User: An arginine stands out from a helix of this bacterial metal-binding protein, next to a strand that a binder can pair with. How does the starting 69-residue minibinder meet that site?

Target: MEKSERETLVDRYTAGGEDARFARAAAEVEGLYYGKLTRVEEVLAFARRIGARRIGLATCVGLIEETRMFSRILKNNGFEPYAALCKIGSVDKGETGIPEDLKLRPGSFEGACNPLLQARALDEWGAELNVIIGLCVGHDALFTKHSKALVTTLIVKDRVLAHNPAAALYTGNSYYVRIMEPERGL

Starting binder: VRVRIEHIPAEDEEERDRPFLQIFIHPDGDDEKIIIILRDGDDDDSEEEEEMDDEEVSRLLRRIKREFQ

Structure prediction before any mutation:
């Protein structure tokens, strides 16, 4: 990296724009609380330090209770939470080009998640920070791509490992050795 | 917990066969508000609002999860 390019990139973090403000907030949460906060608490601290009051929550049906609890925590800490769950514009998976043999129940209606409508609903509500709470793989990416507000993640959905996908890596030489095998046909 | 349930009608025959679900959750003063907007294929346009305790809410949400999975 050229010296002038490095200086230009550093200037983005010091220039007083949104990126600089967000990066400073992240650094403050890390520096003040290193190793002491749960991720739940870190999201609260970050939201406070960026000055966000309206906190959007994007979730799926399987994590509604977790989302309700986080919403109460946010309210108790002076934030205004708003959760949107959409099974969404409830388009059958077949209508989006998904073949019947990829459905969980072939031959029946199976609602599709719609992260685009979810992002739109939270943006129209005026979210200043959006928090992902267990969206499916790929849907979290689509939500993030289409969210106007900054996005962070509280819960990464992993039905096999109780929403702790790092556990597969931690056991990759033991219980989940199959993930270390070359060419798995995926 | 204040639970509002809105049944929305189909505008044509095609929409009648397409279930729809949105759920919004936000505080309402010192309480919680849950708005459920749905179309399940056989209801007229209607709107209900009811106070529920946490156990009633959990049972309702489990029923909805099963219906719209």
């Amino acid at each position: 990296m050229e010296k002038s390019e490095r200086e230009t990139l550093v200037d983005r973090y010091t220039a007083g724009g949104e990126d600089a403000r967000f990066a400073r907030a992240a650094a403050e949460v890390e520096g003040l609380y290193y190793g002491k906060l749960t991720r739940v608490e870190e999201v609260l601290a970050f939201a406070r330090r960026i000055g966000a009051r309206r906190i959007g929550l994007a979730t799926c049906v399987g994590l509604i209770e977790e989302t309700r609890m986080f919403s109460r925590i946010l309210k108790n800490n002076g934030f205004e939470p708003y959760a949107a769950l959409c099974k969404i514009g409830s388009v059958d998976k077949g209508e989006t080009g998904i073949p019947e043999d990829l459905k969980l129940r072939p031959g029946s209606f199976e609602g599709a998640c719609n992260p685009l409508l979810q992002a739109r609903a939270l943006d129209e509500w005026g979210a200043e920070l959006n928090v992902i709470i267990g969206l499916c793989v790929g849907h979290d990416a689509l939500f993030t791509k289409h969210s106007k507000a900054l996005v962070t993640t509280l819960i990464v959905k992993d039905r096999v490992l109780a929403h702790n996908p790092a556990a597969a890596l931690y056991t990759g030489n033991s219980y989940y050795v199959r993930i270390m095998e070359p060419e798995r046909g995926l | 917990v204040r639970v509002r349930i809105e049944h929305i009608p189909a505008e044509d025959e095609e929409e009648r066969d397409r279930p729809f679900l949105q759920i919004f959750i936000h505080p309402d003063g010192d309480d919680e508000k849950i708005i459920i907007i749905l179309r399940d294929g056989d209801d007229d346009d209607s709107e209900e609002e009811e106070e529920m305790d946490d156990e009633e809410v959990s049972r309702l949400l489990r029923r909805i999860k099963r219906e719209f999975q």

Reply: Every structure and outcome here is a computed prediction, with nothing measured in a lab. The arginine, target R68, forms salt bridges with binder E32 and D54, while binder I25, I34 and V57 rest against it. The binder's second strand pairs with the target's strand through backbone hydrogen bonds from I23 to target L85 and from I25 to target A83. Its second helix lies over target V61, I64 and E65. Each step is compared with the parent, the best design so far.

User: What does D54P do in the binder's second helix?

Reply: It is predicted to be harmless, and the parent stays. Proline gives up the salt bridge to target R68, and binder S58 loses its hydrogen bond to target E65. Binder L61 takes over from V57 in touching R68. The charge at position 54 appears dispensable.

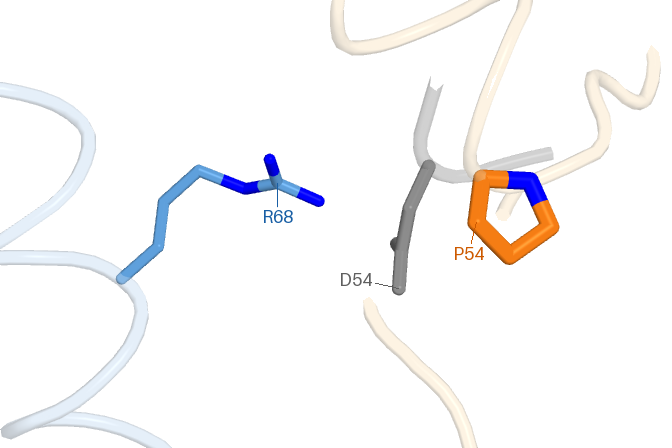
D54P beside target R68, with the old side chain in gray, the new one in orange and the target residue in blue. Only one of the repeated predictions is pictured each time, with dashes for its possible hydrogen bonds; the text counts only contacts that most of the models share.

User: And R18H/E32D, in a loop and the third strand?

Reply: The pair is predicted to destabilize the complex severely. In the parent, binder R18 forms a salt bridge with target E95, as E32 does with target R68. The variant cannot be placed reliably on the target. Histidine is mostly neutral and aspartate is shorter than glutamate, so either bridge could suffer.

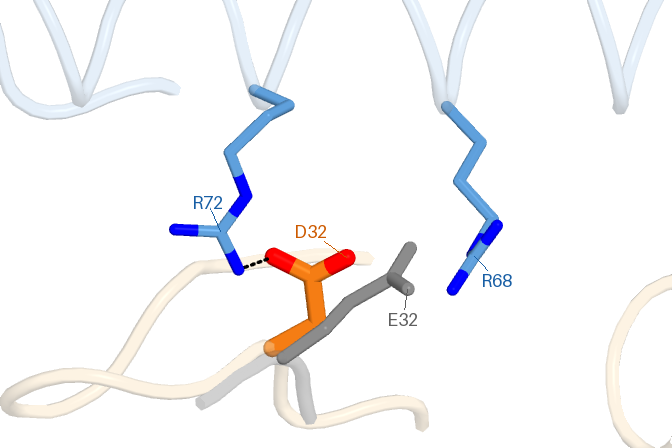
The E32D mutation with target R68 and R72.

User: What about Q69E, at the binder's C-terminus?

Reply: Affinity is expected to stay about the same. The glutamine only grazes target K87 and R105, whereas the glutamate rests on target V61. Its charge finds no salt bridge with those basic neighbors, and the mutation is not kept.

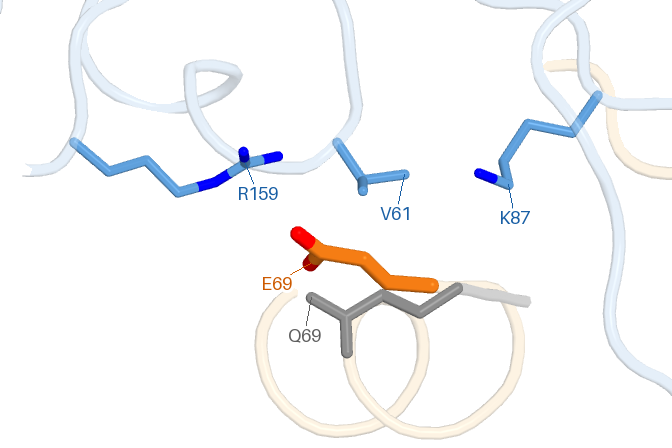
Q69E with target V61, K87 and R159, the old binder laid onto the new pose.

User: How does E32R fare?

Reply: It is predicted to impair binding greatly, leaving no trustworthy arrangement of the complex. The glutamate that lies against target R68 and pairs with its charge becomes positive itself. Losing the salt bridge while adding repulsion is a likely explanation.

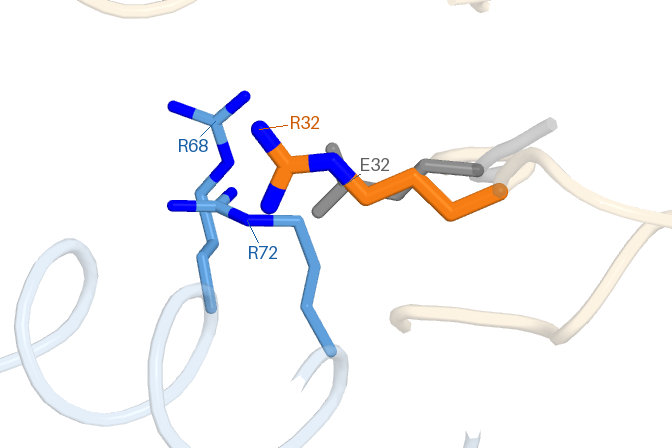
E32R with target R68 and R72, the variant laid onto the earlier design's pose.

User: What happens with L21F/I34W, in the second and third strands?

Reply: Together they are predicted to be very harmful. Binder L21 lightly brushes target L85 through I88, and I34 leans on target R68. With both enlarged, the binder's position becomes uncertain. The rings may crowd the interface, but neither mutation can be blamed separately.

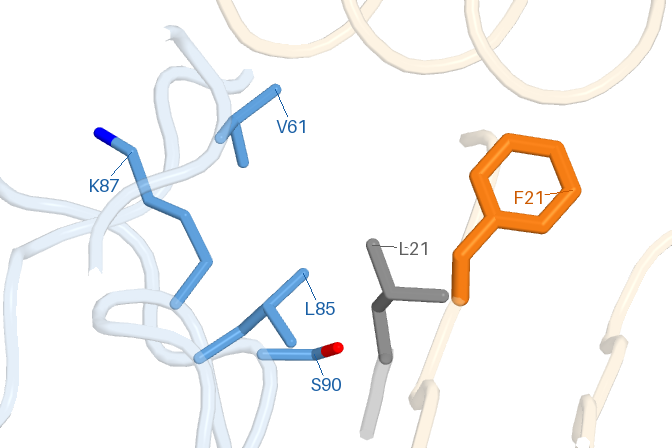
L21F among target V61, L85, K87 and S90.

User: And P27Y, toward the end of the second strand?

Reply: This mutation is predicted to improve binding, and the variant becomes the parent. Proline touches target K75 and P81. Tyrosine keeps both and extends to S71 and R72 on the target's helix, although binder I25 slips off R68. The broad ring probably helps by covering surface that proline cannot reach.

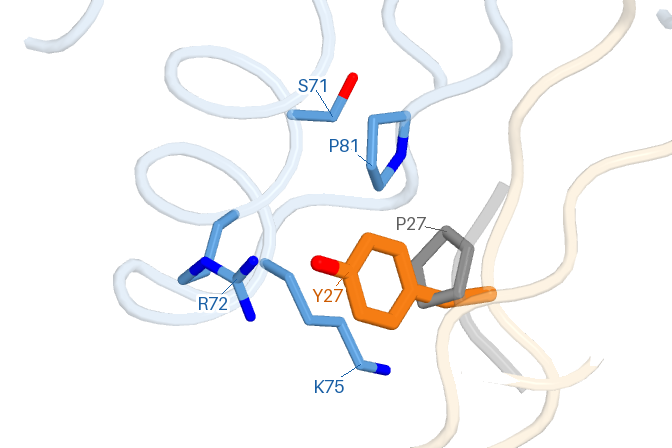
P27Y with target S71, R72, K75 and P81.

User: What does L21N/Q69R do to that parent?

Reply: It is expected to reduce affinity. Binder L21, which now sits against target L85, becomes an asparagine that merely skims K87. Position 69 remains marginal, near target K87 and R105. Binder Q22 and F24 gain contact with target I88, but S58 loses its hydrogen bond to target E65. Putting a polar group beside the target's leucine may be the cost, though the two mutations are not separated.

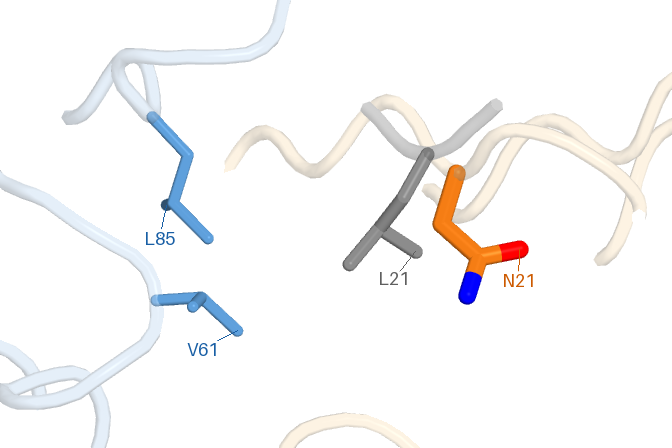
L21N near target V61 and L85.

User: What if Y27F removes the tyrosine's hydroxyl?

Reply: The change is predicted to be harmless. Phenylalanine covers the same target residues, S71, R72, K75 and P81, while binder I34 loses touch with R68. This suggests that the ring matters more than the hydroxyl. The parent keeps Y27.

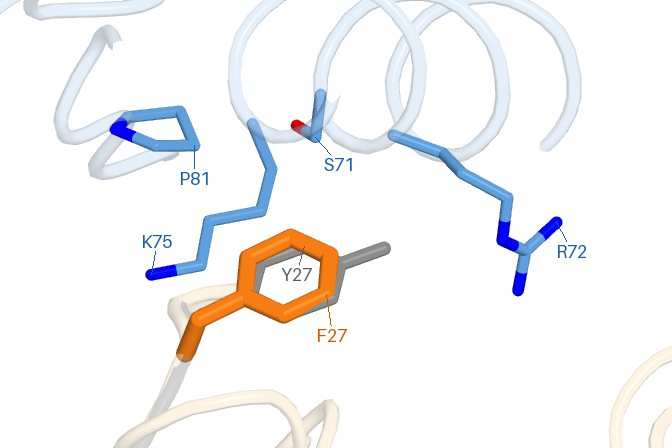
Y27F alongside target S71, R72, K75 and P81.

User: And E32D by itself?

Reply: A large loss of affinity is expected. In this parent, binder E32 forms salt bridges with target R68 and R72, and with aspartate no dependable binding pose emerges. The charge is unchanged, so the shorter reach is the probable cause. E32D could therefore account for the earlier R18H/E32D result, although the effect of R18H remains unknown.

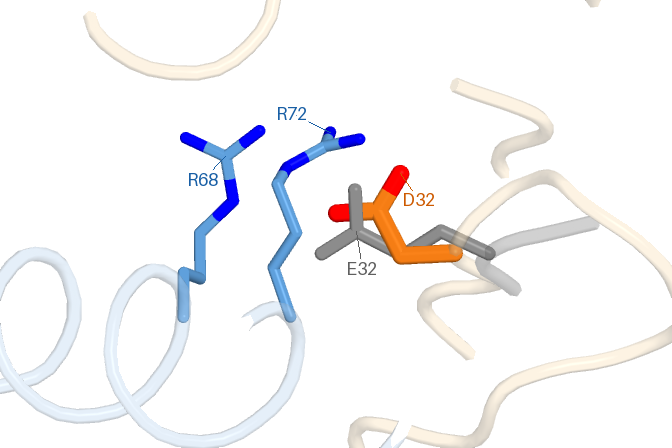
E32D next to target R68 and R72.

User: How about D30N/I34V, in a loop and the third strand?

Reply: This step is predicted to be neutral and is not carried forward. Binder position 30 has only a glancing contact with target K75, as either acid or amide. Valine at 34 no longer holds steady contact with target R68, so that contact seems optional here.

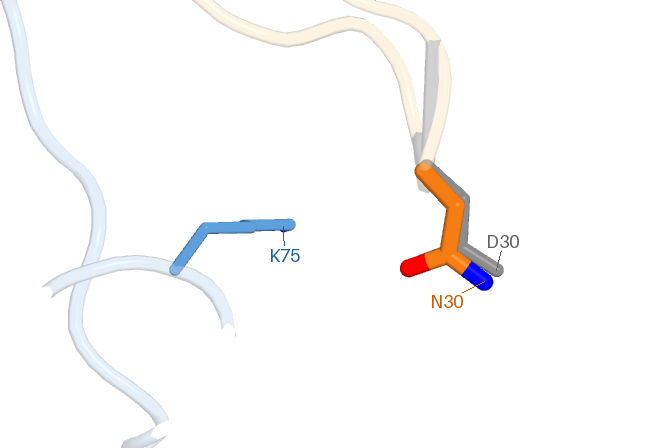
D30N near target K75.

User: What comes of I23V/E32V, in the second and third strands?

Reply: The combination is predicted to destabilize the complex greatly. Binder V23 preserves the isoleucine's contacts with target I64 and L85, including the backbone hydrogen bond, but V32 loses the salt bridges to R68 and R72. Among other shifts, binder Y27 leaves target R72 and binder R62 gains a salt bridge to target E65. Given the other replacements of E32, its loss is the likelier cause, though this step does not isolate it.

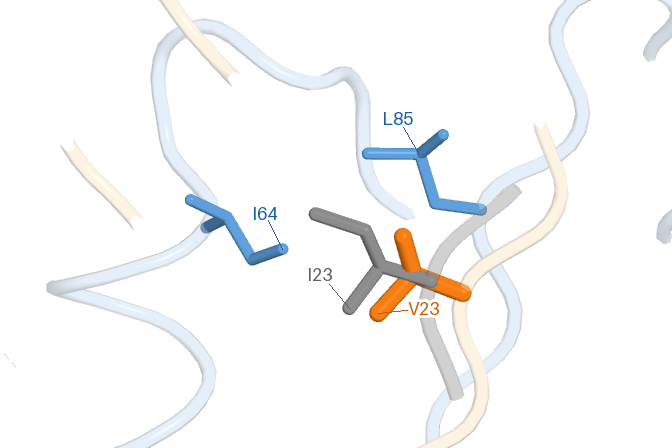
I23V with target I64 and L85.

User: And a larger residue there, I23F?

Reply: Binding is predicted to be essentially unchanged, so I23 stays. The ring meets the same target I64 and L85, and the backbone hydrogen bond survives. Nearby contacts reshuffle, with binder I25, E32 and L61 settling against target R68 as I34 withdraws. Strand pairing uses the backbone, which may explain why another hydrophobic side chain is tolerated.

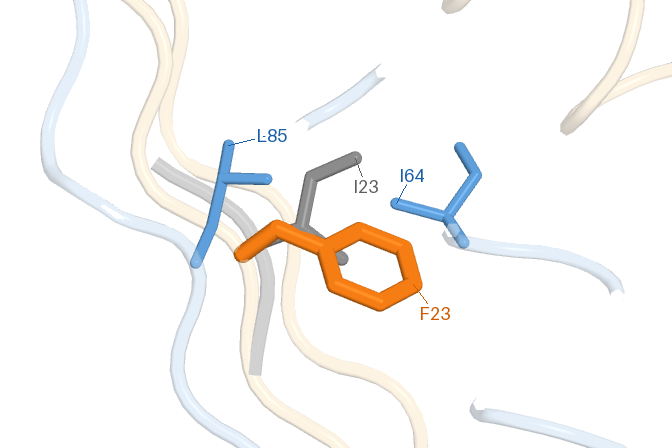
I23F beside target I64 and L85.

User: What about D40E/L61F, in a loop and the second helix?

Reply: The pair is expected to enhance affinity, and both mutations enter the parent. Binder position 40 has no lasting target contact before or after. L61 touches target I64, while F61 spans I64 and E65. Binder Q22 gains contact with target C86, and I25 and E32 with R68. In exchange, binder R18 lets go of target E95 and F109, and Y27 of S71. Fuller coverage of the target's helix by the ring is a plausible reason, but neither mutation is tested alone.

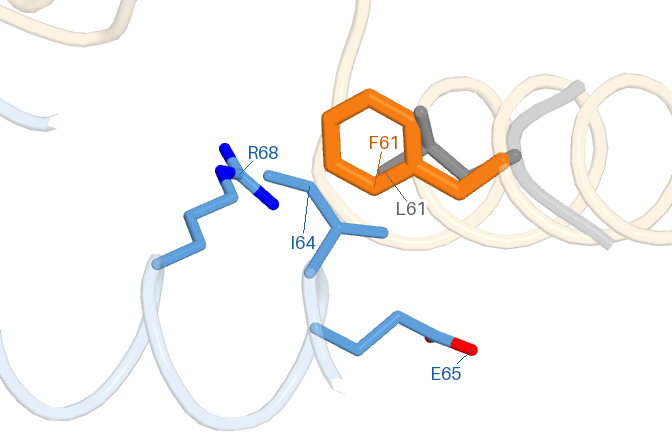
L61F with target I64, E65 and R68.

User: How does I25V/I34V fare, in the second and third strands?

Reply: Trimming both is predicted to impair binding. Binder V25 keeps the backbone hydrogen bond to target A83 and still touches R68, but loses the isoleucine's packing against I64 and A83. V34 falls away from R68, and binder E32 loses its salt bridge to target R72, while binder R18 and Y27 regain some contacts. Since I34V is tolerated alongside D30N in an earlier parent, the cost may lie at position 25 or in shrinking both together.

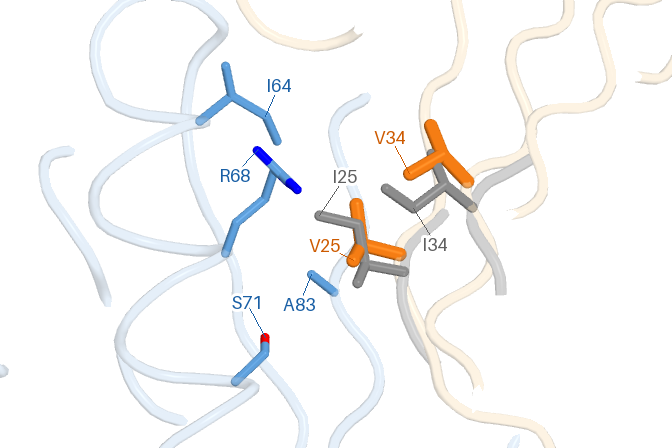
I25V/I34V with target I64, R68, S71 and A83.

User: And D12T/D17R, in a loop and the first helix?

Reply: These are predicted to be highly harmful together. Neither position touches the target consistently, before or after, so direct contacts do not explain the result. Elsewhere, binder L21 loses its contact with target L85 and its backbone hydrogen bond to K87, and binder F20 leaves target I88, despite gains at binder R18, Q22 and Y27. That end of the strand pairing may be disturbed indirectly.

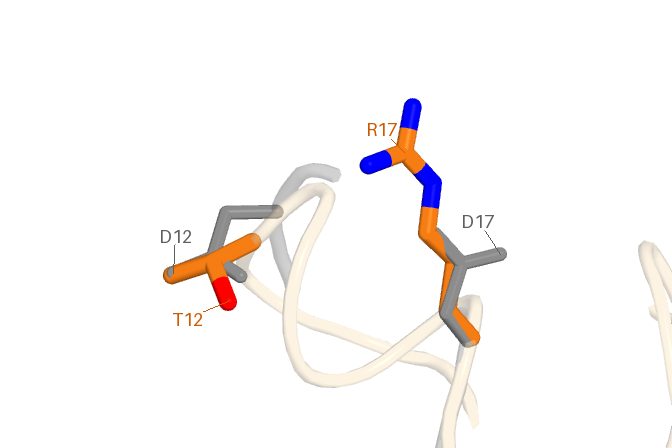
D12T/D17R, with the old binder laid onto the new pose and no target residue close enough to draw.

User: Which design is best overall?

Reply: The one carrying P27Y/D40E/L61F, which is predicted to improve binding greatly over the start and has a confidently modelled interface.

Final binder: VRVRIEHIPAEDEEERDRPFLQIFIHYDGDDEKIIIILREGDDDDSEEEEEMDDEEVSRLFRRIKREFQ

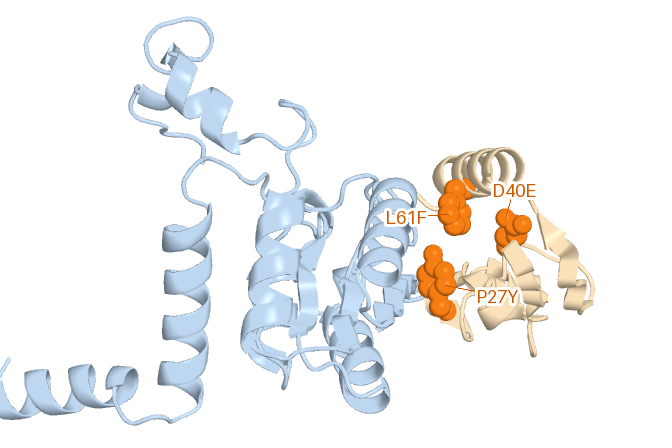
The whole final complex, with the target in pale blue, the binder in pale orange and the side chains of P27Y/D40E/L61F as orange spheres.

User: So what does this target want from a binder?

Reply: The predictions favor a glutamate at binder position 32, reaching target R68 and R72. They also favor a strand paired with target A83, L85 and K87, carrying hydrophobic side chains: leucine at 21, isoleucine or phenylalanine at 23, and isoleucine at 25. An aromatic ring suits binder position 27, against target K75 and P81. Phenylalanine at binder position 61, over target I64 and E65, looks favorable too, though it appears only with D40E. Binder positions 30, 54 and 69 tolerate some change.

Above all, the predictions argue against shortening E32 or removing or reversing its charge. On the less certain evidence of paired mutations, they also disfavor bulky rings at binder 21 and 34 together, a polar residue at 21, trimming both 25 and 34, and replacing the aspartates at 12 and 17 with threonine and arginine.